# Editing a minibinder against Sec6

The target is the exocyst complex component Sec6 from flowering plants (Mesangiospermae).

Target sequence: MIFDAQYLLRYAQPTFLHHLKEAVLQTVSVIFEDPGVQELLVKLYHKEWSEGQVTEYLVATFGDYFTDVKMYIEERSFRRFVEACLEETVVVYVDRLLTQKNYIKEETIERMRLDEEFIMDFFREHISVSKVENRVSVLSDLRELASAESLDTFTLIYTNILEHQPDCPPEVVEKLVGLREGIPRKDAKEVIQECKDIYENSLIDGRPPKTGFVFPRVKCLTASKGGLWRKLT

Starting binder: DDDDDEDRELFREYAHDPEVLEALTDRYFRRLIRESDDDEDLSYEEKKEKMFKLIAKIEKEYDKILEIILDAADD

The predicted pose of the binder on its target:
């Protein structure tokens, strides 16, 4: 009977990694339950956020947590924790953007760009730039969509988004169009329907996103029970 | 503690059986996580510290289990 390190990697390590990842996700969830973190998150996309330093305080808070976590766990698990924290940050920012009711204005777009830079600068100190860029690109894609000059440009940007975010459902379009001032109801309905058709065509390709699925984790999108993409699964 | 010792003995006994080894690993860590995730009325600071310690404990226990399996397989 000859042992082989490949037995351990083949049968025990994947199961161990599953449980390790679950504990990491639970820890990130607890951190986001921090009352100090919650006080910052509820401000996202409101007047206080656009004039203040909400994201700067949030990443500073993460810095304090990261210092503590490093003292308890191995470097590899720490990197998994940082990646999970970044993913949760993106999910929460998307959820807050799509849930809030204020019209998106130029100062909104400017603050969104600054937030992406602060998030990028903080997280790339701990994990690879390409991983951070991949996750933050979700936020920059939505900012570009929200800042589209015209409704025609809007559908073009949505098409480009689906090339690297195929999990971005047309309900995102619905919500962002609703946050633009002065859109005639007929024009909004036409753009939304065009984007639904684009999305349905993209499902035929079946291409997965680069680094996982953000939009299925967004609460305001998963509350919909009548979405077309649910029926296709 | 007594359950931990019994499981560690089983890892030693079944170190050459990959299907049993996988099942033992899953059972061991499910129990470890369940015991730490008691629905106690904990403050936020207590929950935070508990979760950091859980990750560290999972890492530590996996290292111990690997040593047991490799030692048993080495005859």

All structures and outcomes here are computed predictions, and real binding may differ.

## D26A, M51E, E59L, Y62H

Problem: Binder D26 hydrogen-bonds to target H19, M51 touches target Q26 and T27, E59 hydrogen-bonds to target S77 and E74's backbone, and Y62 meets target Q13 and F16. What does replacing all four do?

Solution: The variant scores far below the starting design, with no reliable placement on the target. Lost hydrogen bonds and packing may both contribute.

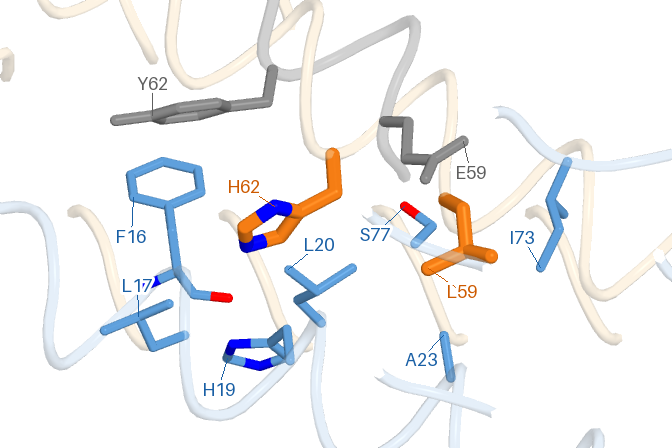
E59L and Y62H near target F16, L20, I73 and S77, with old side chains gray, new ones orange and target residues blue. Throughout, dashed lines are the polar contacts of just the one model drawn; the text counts only contacts that most of the models share.

## L21A, M51F

Problem: Binder L21 grazes target L8, while M51 rests on target Q26 and T27. How do alanine and phenylalanine fare?

Solution: This is a far poorer predicted binder, and its docking is uncertain. A rigid ring may fit badly at 51, or trimming L21 may loosen the binder's fold.

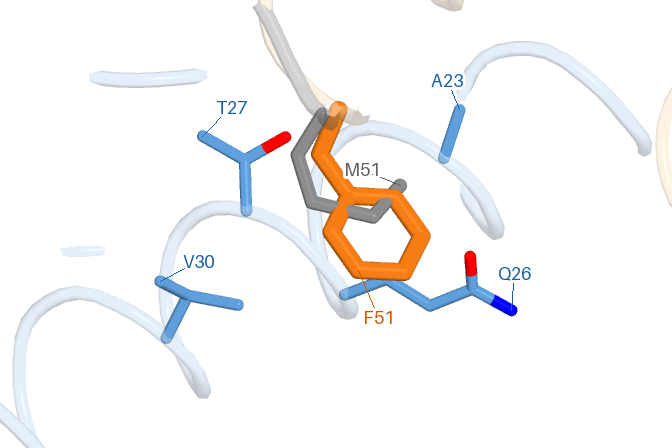
M51F beside target Q26, T27 and V30.

## H16M, D26E

Problem: Binder H16 brushes target Y7, and D26 contacts target T15 and H19. What follows from these edits?

Solution: The modelled interaction gets weaker. M16 only grazes target F3. E26 keeps the hydrogen bond to target H19 but leaves T15, perhaps because it is longer.

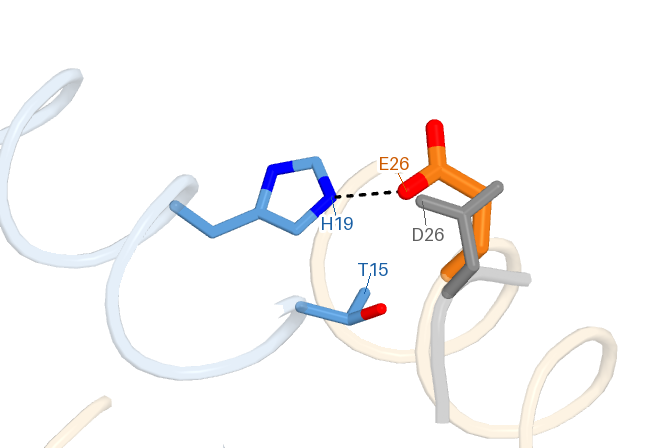
D26E with target T15 and H19.

## E22V, K47W, Y62M, L70Y

Problem: Binder E22 and K47 barely reach the target, L70 has no steady contact, and Y62 lies against target Q13 and F16. How does this more hydrophobic set compare?

Solution: It comes out behind in the prediction. V22 now meets target Y11, W47 target V30 and E33, and Y70 target A5. M62 trades target Q13 for L20. Losing the ring at 62 may outweigh the added contacts.

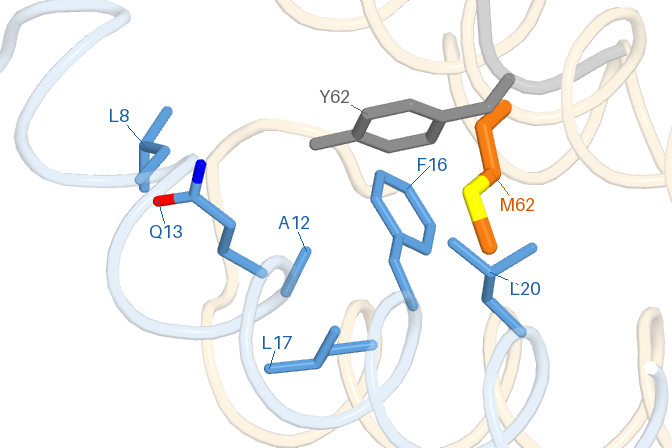
Y62M near target Q13, F16 and L20.

## R30K, E49F

Problem: Binder R30 leans on target H19, and E49 skims target Y72. Do these edits matter?

Solution: The prediction is about level, so neither is kept. K30 preserves the charge and the contact with target H19. F49 settles against target Y72 without evident benefit.

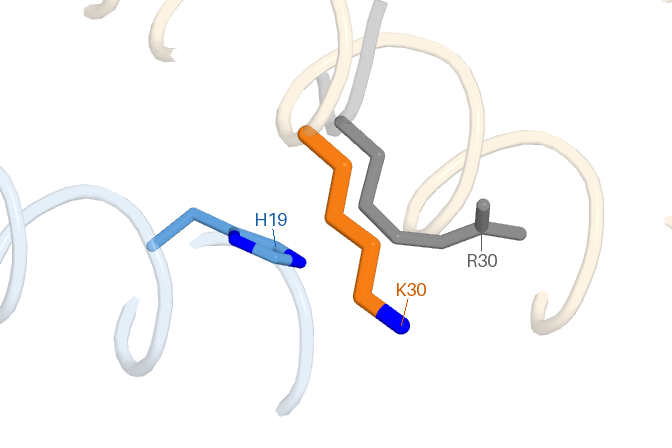
R30K beside target H19.

## D26N, L54G, Y62Q, L66H

Problem: Binder D26 touches target T15 and H19, L54 target A23, Y62 target Q13 and F16, and L66 target L8. What happens when all four change?

Solution: The variant falls far behind in the prediction, which finds no dependable pose. Three hydrophobic side chains go at once, and glycine may also destabilize the helix.

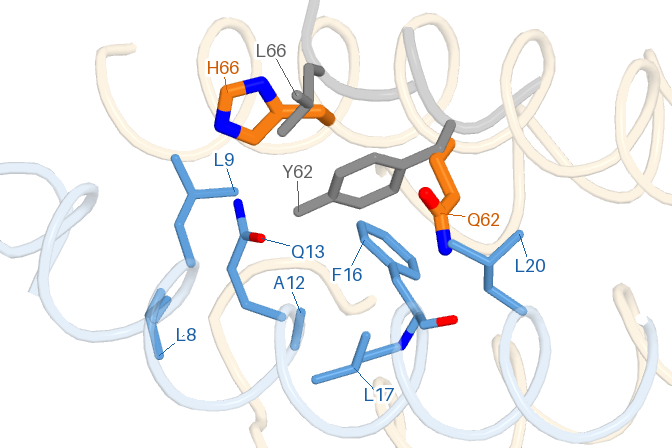
Y62Q and L66H near target L8, Q13 and F16.

## F29L, M51A, L66Y, D75W

Problem: Binder F29 contacts target F16 and H19, M51 target Q26 and T27, and L66 target L8, while D75 has no steady partner. How does this combination do?

Solution: It is a poorer predicted binder. L29 keeps its partners, A51 retains target T27 and bonds to it through its backbone, Y66 shifts to target L9, and W75 hardly engages. The smaller residues at 29 and 51 may pack less fully.

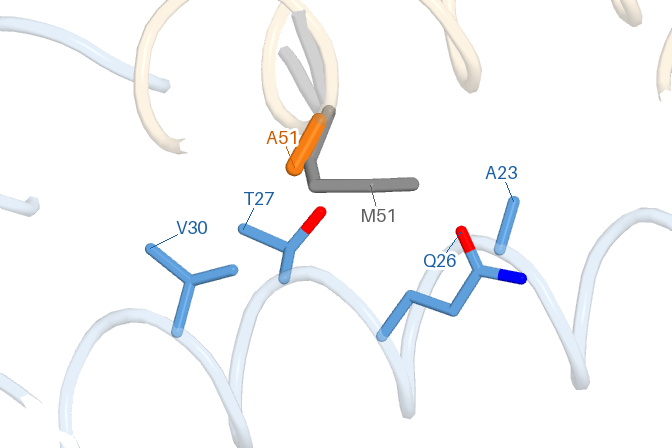
M51A near target Q26 and T27.

## D26N, I33T, I55E, L66K

Problem: Binder D26 and I33 both meet target H19, I55 nestles among target A23, V24, T27 and I73, and L66 touches target L8. What do these polar replacements do?

Solution: The modelled interaction weakens. N26 keeps its contacts, T33 disengages and K66 moves to target L9. E55 hydrogen-bonds to target S77 but puts a charge among the target's nonpolar L20, A23, V24 and I73, a plausible cost.

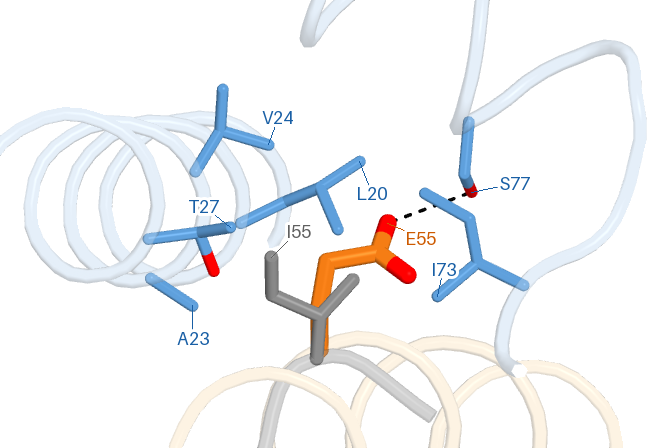
I55E among target L20, V24, I73 and S77.

## F29Q, M51Q, I55M, I58V

Problem: Binder F29 and I58 share target F16, while M51 and I55 share target T27. Where do these edits leave the design?

Solution: It scores about the same and is not kept. Q29 and V58 lose target F16, and M55 retains target V24, T27 and I73. Q51 hydrogen-bonds to target T27 and A23's backbone, possibly offsetting the lost packing.

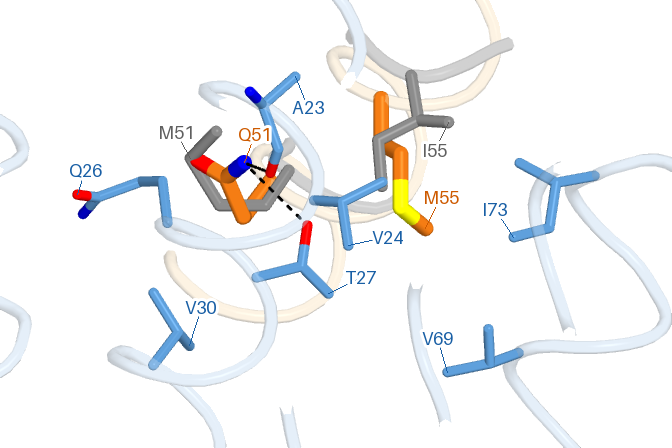
I55M and M51Q near target A23, V24, T27 and I73.

## I58L

Problem: Binder I58 sits against target F16 and L20. What does its isomer leucine do?

Solution: The modelled interaction gets stronger, making this the best design so far. L58 keeps only target L20, while binder T25 gains target A12 and F16. Leucine's different branching may let the helices seat better.

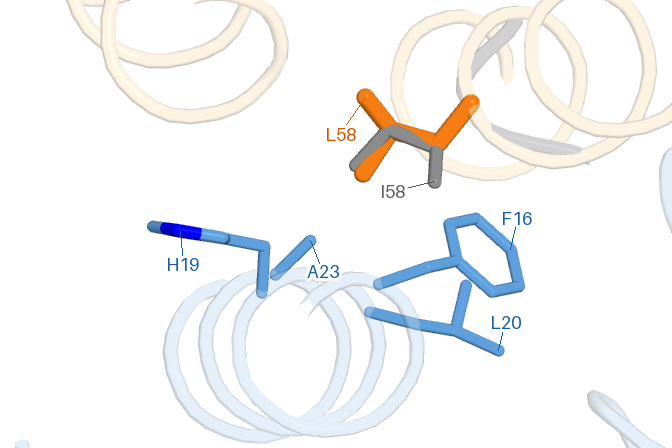
I58L near target F16 and L20.

## F29L

Problem: With L58 in place, binder F29 contacts target F16 and H19. What happens with leucine here?

Solution: The variant scores far below the best design so far. L29 touches the same residues, but binder T25 loses target A12 and F16. The ring may support neighbouring packing, though the earlier set containing F29Q held level, so its role seems to depend on context.

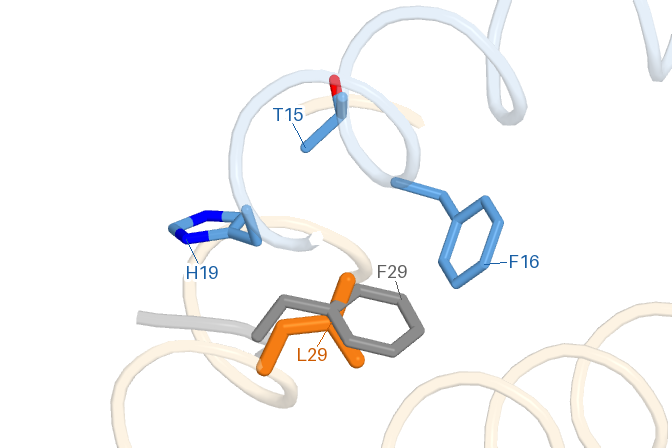
F29L beside target F16 and H19.

## F29Y, F52Y

Problem: Binder F29 meets target F16 and H19, and F52 meets target T27, D68, V69 and Y72. What does adding a hydroxyl to each ring do?

Solution: The result is a much poorer predicted binder. Y29 keeps its partners, and Y52 loses only target D68. Burying a hydroxyl may be costly, but the contacts hardly explain so large a drop.

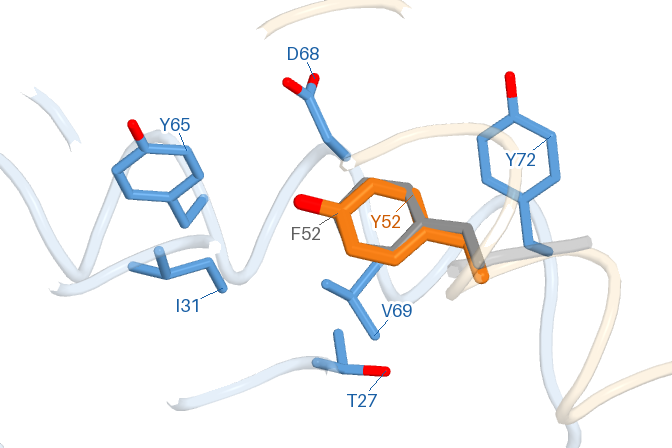
F52Y near target T27, D68, V69 and Y72.

## K48F, F52L

Problem: Binder K48 touches target Y65 and forms a salt bridge with target D68, while F52 spans target T27 to Y72. What if the ring moves from 52 to 48?

Solution: The variant comes out ahead in the prediction, and both edits are kept. F48 contacts target T27, I31, Y65, D68 and V69, while L52 retains target V69 and Y72. Filling this largely nonpolar patch probably repays the lost salt bridge, although neither edit is tested alone.

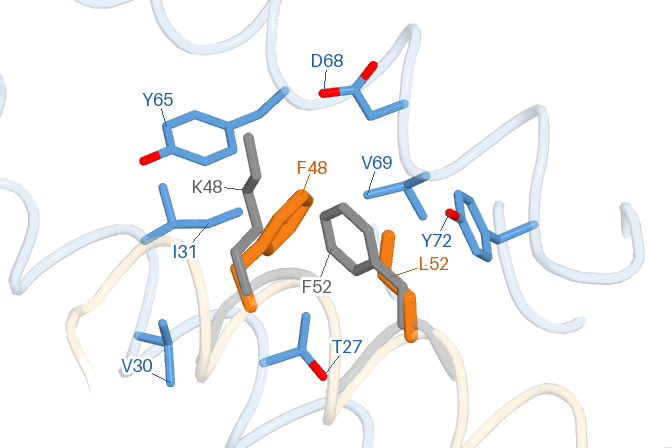
K48F and F52L among target T27, I31, Y65, V69 and Y72.

## T25M, D37N, Y44H, L52R

Problem: Binder T25 touches target A12, T15 and F16, Y44 target D34 and P35, and L52 target V69 and Y72, while D37 has no steady contact. How do these four edits fare?

Solution: This is a better predicted binder and becomes the best design so far. M25 keeps only target A12. N37 hydrogen-bonds to target Q26, and H44 to target Y65 and V30's backbone. R52 keeps leucine's partners and restores a salt bridge to target D68. These polar links may jointly explain the gain.

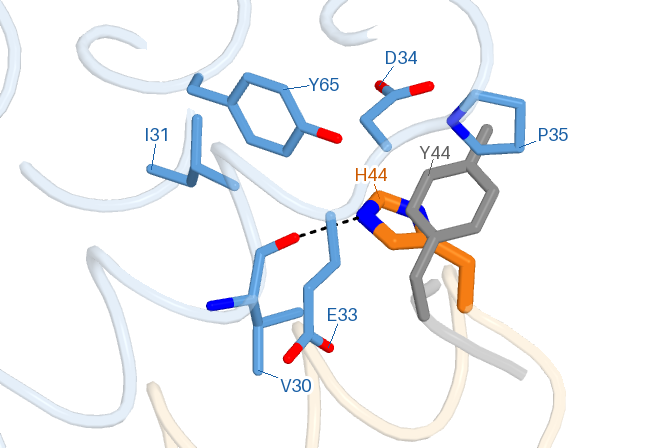
Y44H near target V30, D34 and Y65.

## D26N, A56W

Problem: Binder D26 hydrogen-bonds to target H19, and A56 grazes target Y72 and I73. What do asparagine and tryptophan change?

Solution: The modelled interaction is about unchanged, and neither edit is kept. N26 maintains the hydrogen bond, suggesting that it needs no charge. W56, despite its bulk, still barely reaches the target.

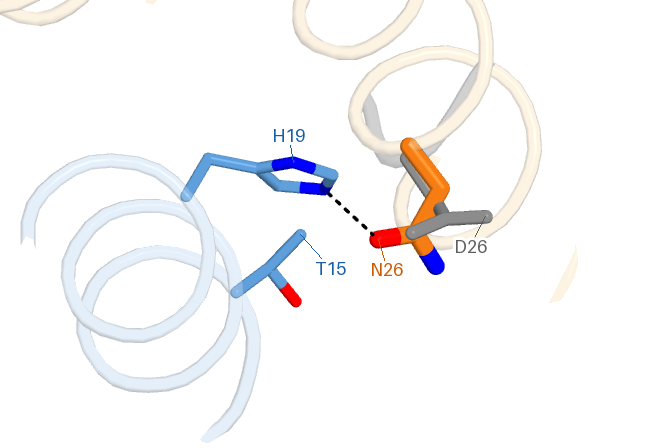
D26N with target T15 and H19.

## What the target wants

The best design overall carries T25M, D37N, Y44H, K48F, F52R and I58L. It scores far above the start, with a confidently predicted interface.

Final binder: DDDDDEDRELFREYAHDPEVLEALMDRYFRRLIRESNDDEDLSHEEKFEKMRKLIAKLEKEYDKILEIILDAADD

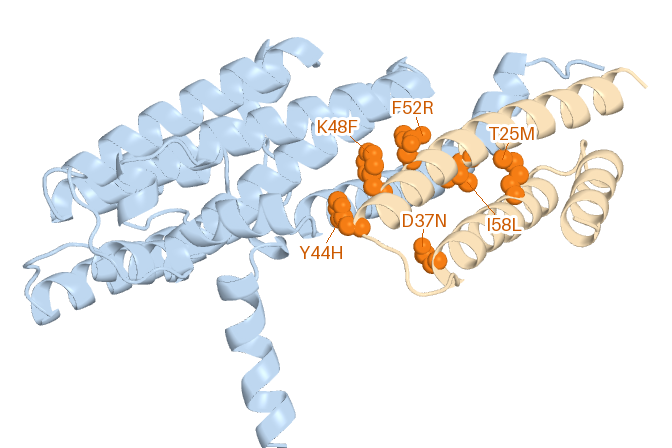
The final complex, with the target pale blue, the binder pale orange and the changed side chains as orange spheres.

The predictions favor a nonpolar core: binder F29 against target F16 and H19, F48 in the patch around target I31, Y65 and V69, I55 against target V24 and I73, and leucine at 58. Only the preferences at 29 and 58 rest on single edits. Flexible M51, aromatic Y62 and aliphatic L66 complete the packing.

Around that core, they favor polar side chains with partners: binder D26 or N26 for target H19, N37 for target Q26, H44 for target Y65, R52 for target D68 and E59 for target S77.

They disfavor leucine at 29 and, on evidence from combined edits, tyrosine at both 29 and 52, acids at 51 or 55, a ring at 51, and replacing Y62 or L66. Variants with extra bulk at the binder's peripheral positions 47, 49, 56, 70 or 75 bring no predicted gain.